# Reshaping a minibinder for a Eubacterium histidine kinase

A lone tyrosine stands among the leucines, isoleucines and methionines of a largely helical binding site. It belongs to the target, a Eubacterium protein containing a signal transduction histidine kinase dimerisation/phosphoacceptor domain. A 78-residue minibinder meets this site with two helices and the loop between them. All structures and binding outcomes here are predicted, and none is measured.

Target sequence: MQKINEKLKSAEKESQAKTDFLSNMSHEIRTPMNGIIGMLSLAKAHKVNPNLVDEYLNKAENLSQFLLRKYLLPL

Starting binder: SEAERQERKFRRKTALGAIFLLGLIRLVAKYPNFDVADIQQGLDNLIDLAMANGGEITAEDVEAEYQKVKAKILEANQ

The two are predicted to dock like this:
């Protein structure tokens, strides 16, 4: 009985460590992407003001292009 | 090394996510009726797929998700 519990606990710990690692990497991607999503939300909220819509969409595009350039090709 | 492999996976996922969002940004510049929640859900679907696939997604995964969100945006602008 105790050997089975120790095996189950060890397997759960390995699975939790892998899940935490993958979750941390996922969060590192989500933070900059949420900034882009935030700019899209601001564009929608100001849709009656074409200058603000353009400003927020340009910011979203510039950030997307920055991330693409920074992370697609090594320097 | 493991650190270099994880950095390449992170870079690839970030670049593919940026391509996904860039495509949708250009689409909503033409079609102003969109739901930001649909775009967020598409991004979350790609992140969840990457987590289920060991930190990897493909260009085909990104294209498929893009087409699903695009279809919702085009429908909203009929």
């Amino acid at each position: 009985m105790q050997k089975i519990n120790e095996k189950l606990k060890s397997a759960e710990k390995e699975s939790q460590a892998k899940t935490d690692f993958l979750s941390n990497m996922s969060h590192e991607i989500r933070t900059p992407m949420n900034g882009i999503i935030g700019m899209l939300s601001l564009a929608k909220a100001h849709k009656v003001n074409p200058n603000l819509v353009d400003e927020y969409l340009n910011k979203a595009e510039n950030l997307s292009q920055f991330l693409l350039r920074k992370y697609l090709l090594p320097l | 090394s493991e650190a270099e492999r994880q950095e390449r996976k992170f870079r690839r996922k970030t670049a593919l996510g940026a391509i996904f969002l860039l495509g949708l940004i250009r689409l909503v510049a033409k079609y102003p009726n969109f739901d930001v929640a649909d775009i967020q859900q598409g991004l979350d679907n790609l992140i969840d797929l990457a987590m289920a696939n060991g930190g990897e997604i493909t260009a085909e995964d990104v294209e498929a998700e893009y087409q699903k969100v695009k279809a919702k945006i085009l429908e909203a602008n009929q």

Design 1. F34L, in the binder's loop, is predicted to bind far more weakly than the start. The phenylalanine rests against target K44 while its backbone hydrogen-bonds to the same residue. With leucine, no reliable binding arrangement emerges, suggesting that the loop needs the broad face of an aromatic ring.

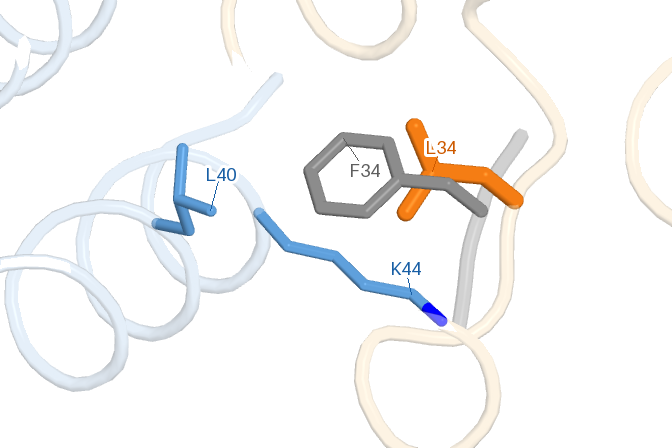
F34L beside target L40 and K44, with the old side chain gray, the new one orange and target residues blue. In every panel, a dashed line is a polar contact in that particular model; the text counts only contacts that most of the models share.

Design 2. G17L, in helix 1, scores far above the start. Glycine only grazes target M33, whereas leucine packs against it. Leucine probably fills a hydrophobic gap and may also steady the helix. This becomes the best design so far.

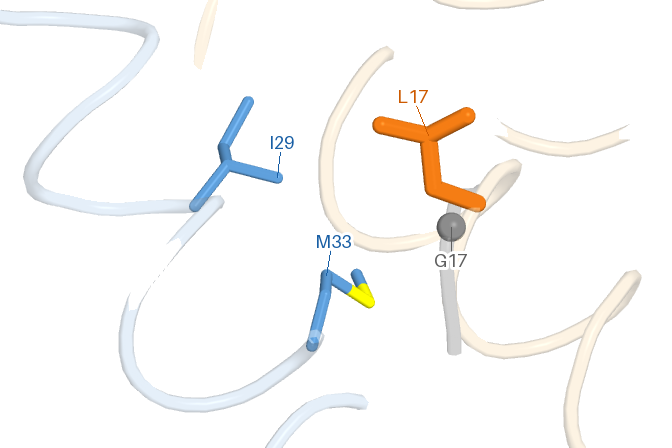
G17L with target I29 and M33.

Design 3. L21I, R26Y, Q40V and M51W come out far behind the G17L design. Beforehand, binder L21 contacts target M33 and I36, R26 forms a salt bridge with target E61, Q40 skims target I37, and M51 meets target L22. The variant cannot be placed with confidence. Losing the charge pair may contribute, but no substitution is tested alone.

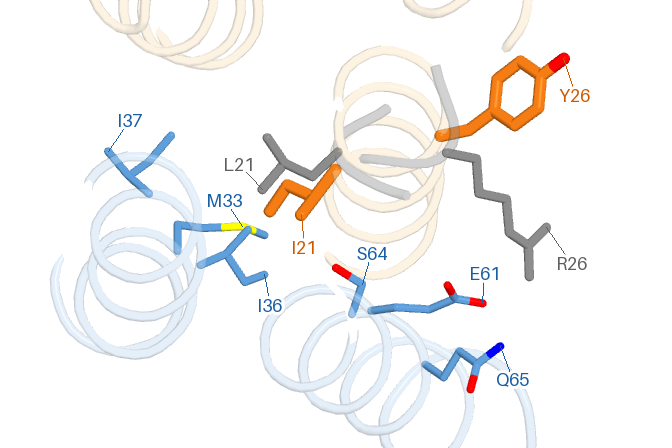
L21I and R26Y, overlaid on the earlier pose, near target M33, I36 and E61.

Design 4. With A15F, A29M, D35Q and M51S, a much weaker binder is expected. Binder A15 sits against target L72 and M51 against target L22, while A29 and D35 brush target L57 and K44. No dependable complex emerges afterward, perhaps because the alanine positions lack room for larger side chains.

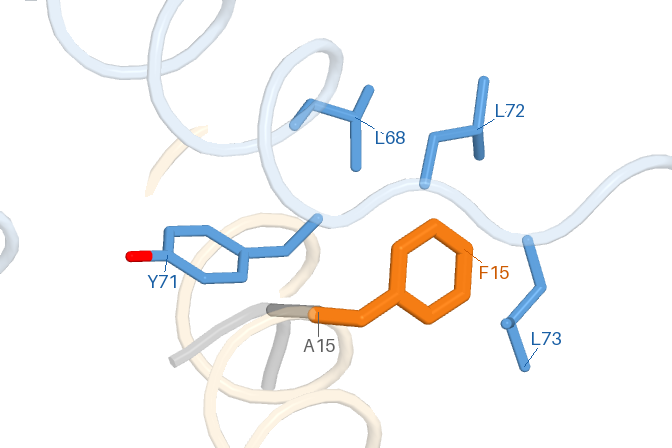
A15F among target L68, Y71, L72 and L73.

Design 5. F10L, R11Y, A29S and I39L score about level with the best design so far. Binder position 10 loses target Y71, while Y11 keeps that contact and reaches target P74 and L75. Binder S29 and L39 retain their predecessors' neighbors. Gains and losses may cancel, and the set is not kept.

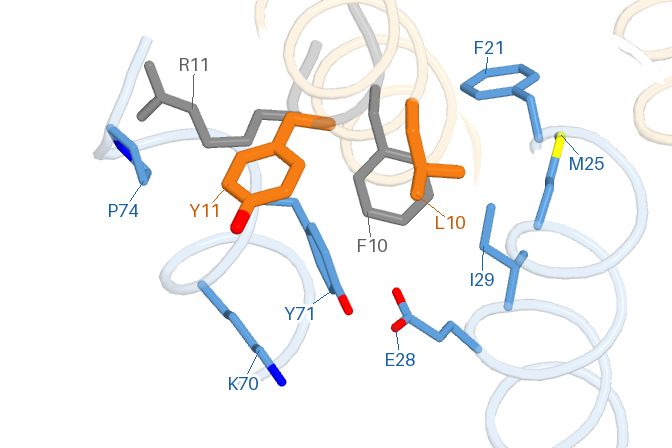
R11Y and F10L with target M25, I29, Y71 and P74.

Design 6. L17M, L21Q, I25W and N33W fall far behind in the prediction. Binder L17, L21 and I25 together cover target M33, I36 and L40, and N33 lightly touches target K47. The variant has no trustworthy placement. Burying a polar glutamine or wedging in a tryptophan could each disrupt this hydrophobic stretch.

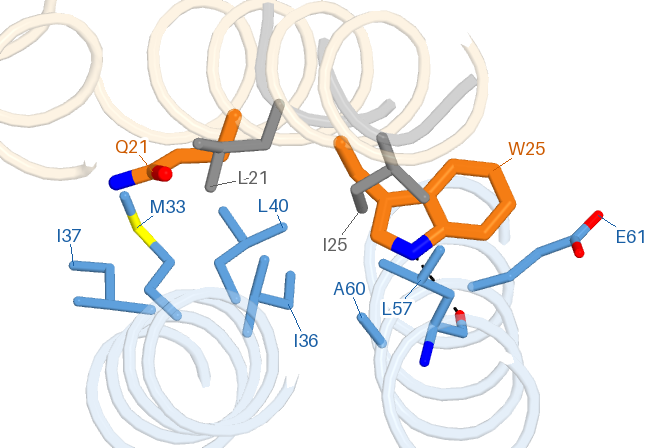
I25W and L21Q near target M33, I36, L40 and A60.

Design 7. Q6E leaves predicted binding about unchanged. In helix 1, the glutamine only grazes target F21, and glutamate finds no consistent partner, so the position appears peripheral. G17L remains the only substitution carried forward.

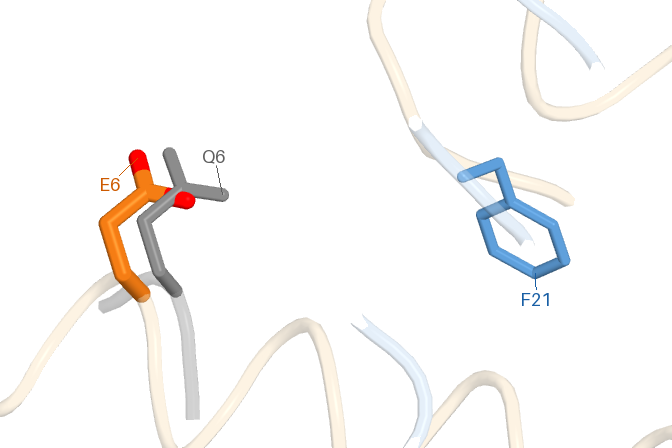
Q6E beside target F21.

Design 8. L21Y, L22Y, I25S and D35E are predicted to bind much more weakly. Binder L22 lies along target E61, S64 and Q65, binder L21 and I25 cover the adjacent hydrophobic surface, and D35 skims target K44. The new complex is too uncertain to read. The tyrosines may crowd the helices, while serine may leave a cavity.

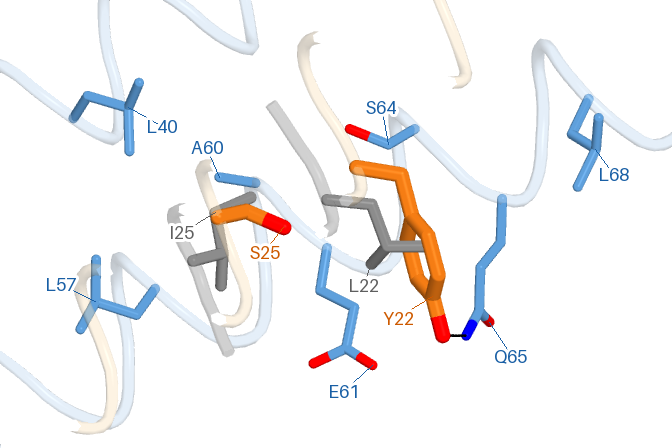
I25S and L22Y with target L40, E61, S64 and Q65.

Design 9. Q6E, I25T, F34Y and Q40R come out ahead in the prediction. Binder Y34 preserves the ring against target K44, packs against target L40 too, and hydrogen-bonds to the backbone of both. In helix 2, R40 gains a hydrogen bond to target N34 and firmer contact with target I37. Binder T25 loses target I36 but retains L40, A60 and E61, and binder E6 stays marginal. The added hydrogen bonds are a plausible, unisolated cause. All four substitutions join the best design so far.

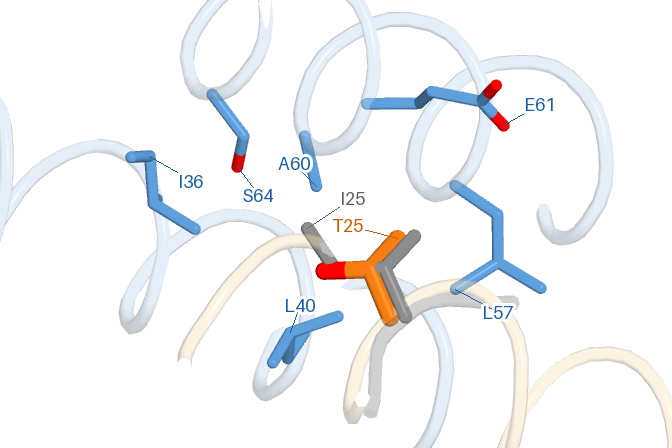
I25T among target I36, L40, A60 and E61.

Design 10. F10Y, R11L, L21A and N33H score far below design 9. Binder Y10 gains a hydrogen bond to target E28 but leaves target I29. Binder L11 reaches target P74 and L75 but gives up the hydrogen bond to the target K70 backbone, and H33 loses one to target K47. Binder A21 no longer reaches target I36, and binder L17 comes away from target M33. Thinner central packing and lost hydrogen bonds may both matter.

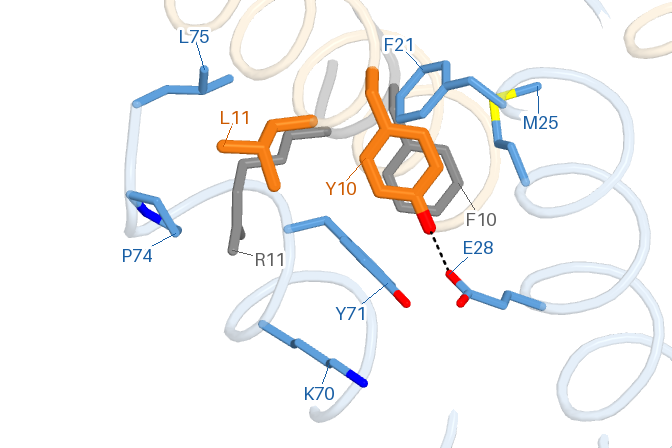
R11L and F10Y near target E28, K70, Y71 and P74.

Design 11. T25H, A29M, P32D and V36L are expected to make a far weaker binder. Binder T25 nestles against target L40, A60 and E61, A29 brushes target L57, V36 meets target S41, and P32 has no regular partner. No convincing pose results, possibly because larger residues crowd the interface or the loop loosens without proline.

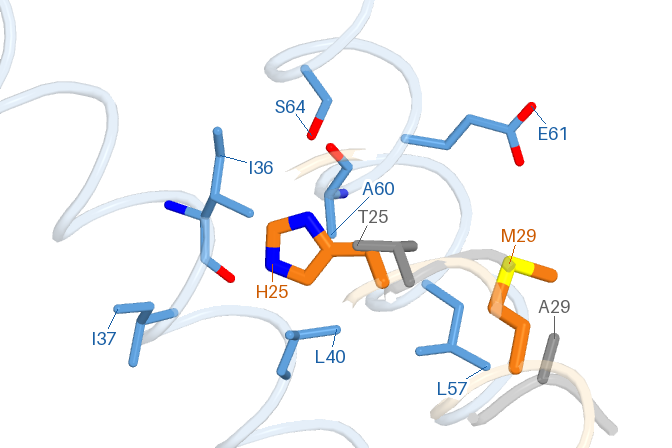
T25H and A29M, overlaid on the earlier pose, with target L40, L57 and A60.

Design 12. R12K comes out roughly even in the prediction. This helix 1 arginine makes no lasting contact, and lysine merely brushes target L75 while preserving the charge. Design 9 remains the best design so far.

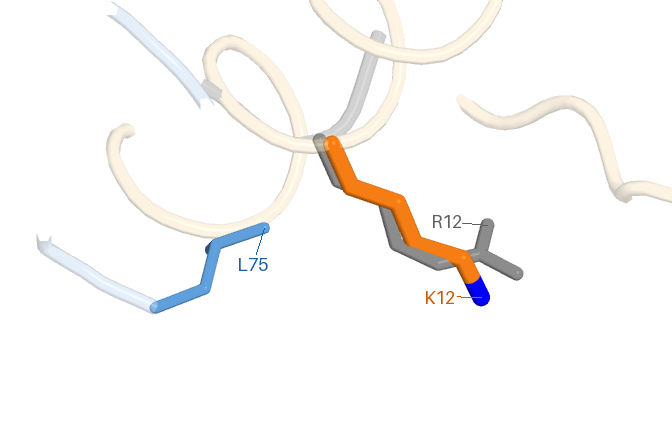
R12K beside target L75.

Design 13. E6Q, F10K, K13A and R40Q are predicted to bind about as tightly as design 9. Binder K10 trades packing against target I29 and Y71 for a salt bridge to target E28. Binder Q40 loses the hydrogen bond to target N34, Q6 settles against target F21, and position 13 stays in faint contact. The exchanges seem to balance, and none is kept.

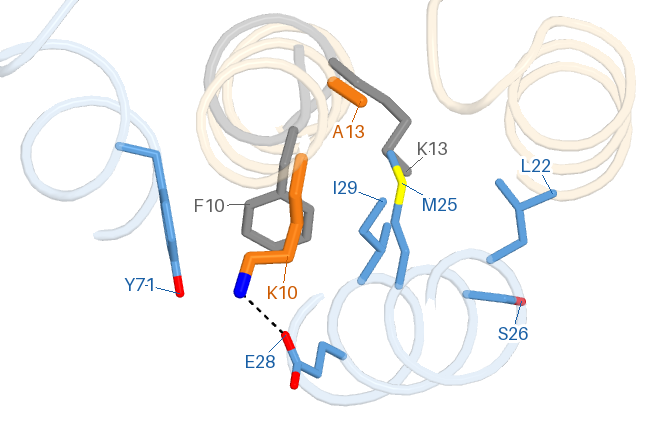
F10K and K13A with target M25, E28, I29 and Y71.

Design 14. A18S scores about the same as the best design so far. Both residues tuck against target L67 and L68, so this helix 1 position apparently accepts a small hydroxyl without benefiting. Design 9 stands.

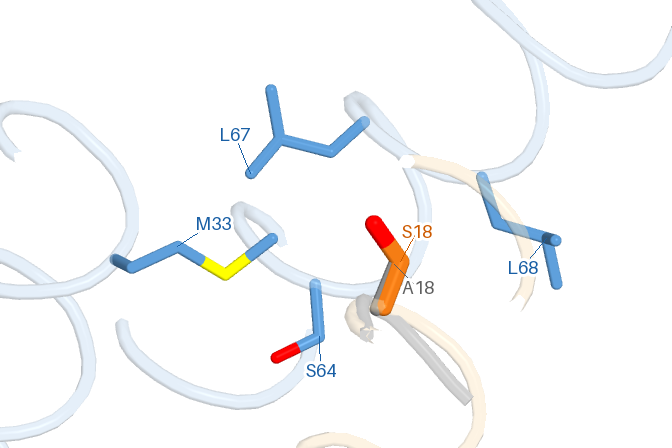
A18S near target S64, L67 and L68.

Design 15. K9I, R12K, K13L and A18S are predicted to bind more tightly. Binder K9 has no steady partner, but I9 packs against target F21 and M25. Binder K13 only skims target I29, whereas L13 rests on both it and target M25. Because R12K and A18S each change little alone, the gain probably comes from covering this nonpolar patch with I9, L13 or both. All four are carried forward.

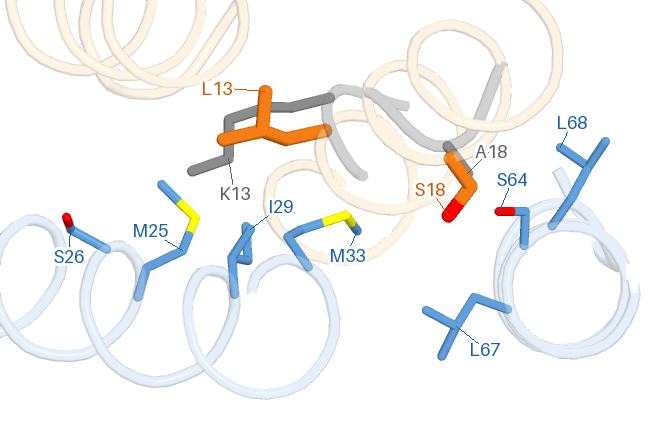
A18S and K13L with target M25, I29, L67 and L68.

Design 16. K12W, T14D, V36Y and L43E land far behind design 15 in the prediction. Beforehand, binder T14 contacts target Y71, L43 covers target M33 and I37, V36 meets target S41, and K12 grazes target L75. The variant's position is unresolved. Burying carboxylates against nonpolar surface is a likely cost, although the added bulk could also interfere.

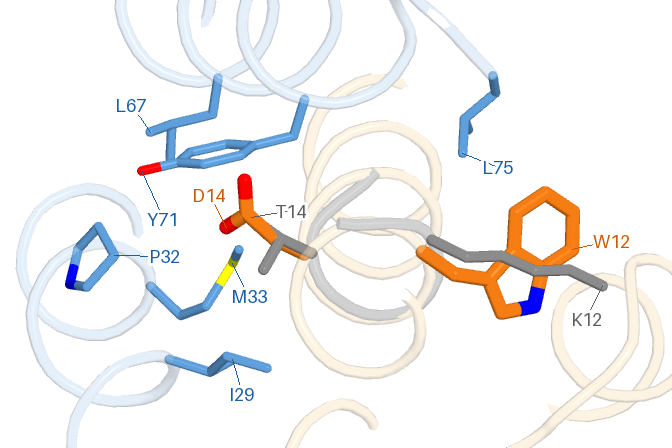
T14D and K12W, overlaid on the earlier pose, near target I29, Y71 and L75.

Design 15 is the overall best and is predicted to bind far more tightly than the start. It carries Q6E, K9I, R12K, K13L, G17L, A18S, I25T, F34Y and Q40R.

Final binder: SEAEREERIFRKLTALLSIFLLGLTRLVAKYPNYDVADIRQGLDNLIDLAMANGGEITAEDVEAEYQKVKAKILEANQ

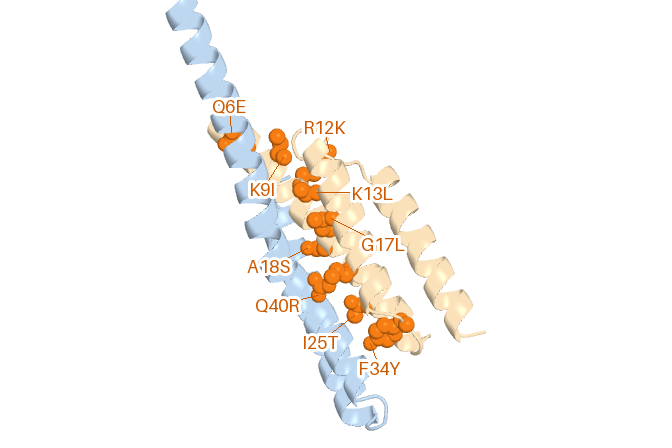
The final complex, with the target pale blue, the binder pale orange and side chains that differ from the start as orange spheres.

Against this target, the predictions favor a continuous hydrophobic stripe on helix 1. Leucine at binder position 17, against target M33, has the clearest support. Aliphatic residues at 9 and 13 appear to extend the stripe over target F21, M25 and I29, while binder L21 and L43 cover the surface around target M33 and I37. Binder F10, R11 and T14 surround target Y71, with some freedom at 10 and 11.

The loop favors an aromatic residue at 34, where tyrosine can also hydrogen-bond to the target backbone. Arginines at binder 26 and 40 supply polar partners for target E61 and N34.

The firmest thing to avoid is replacing the ring at 34 with leucine. On evidence from combined substitutions only, the predictions also disfavor replacing binder L21, adding bulk at 15, 25, 29 or 36, and placing acidic residues at 14 or 43.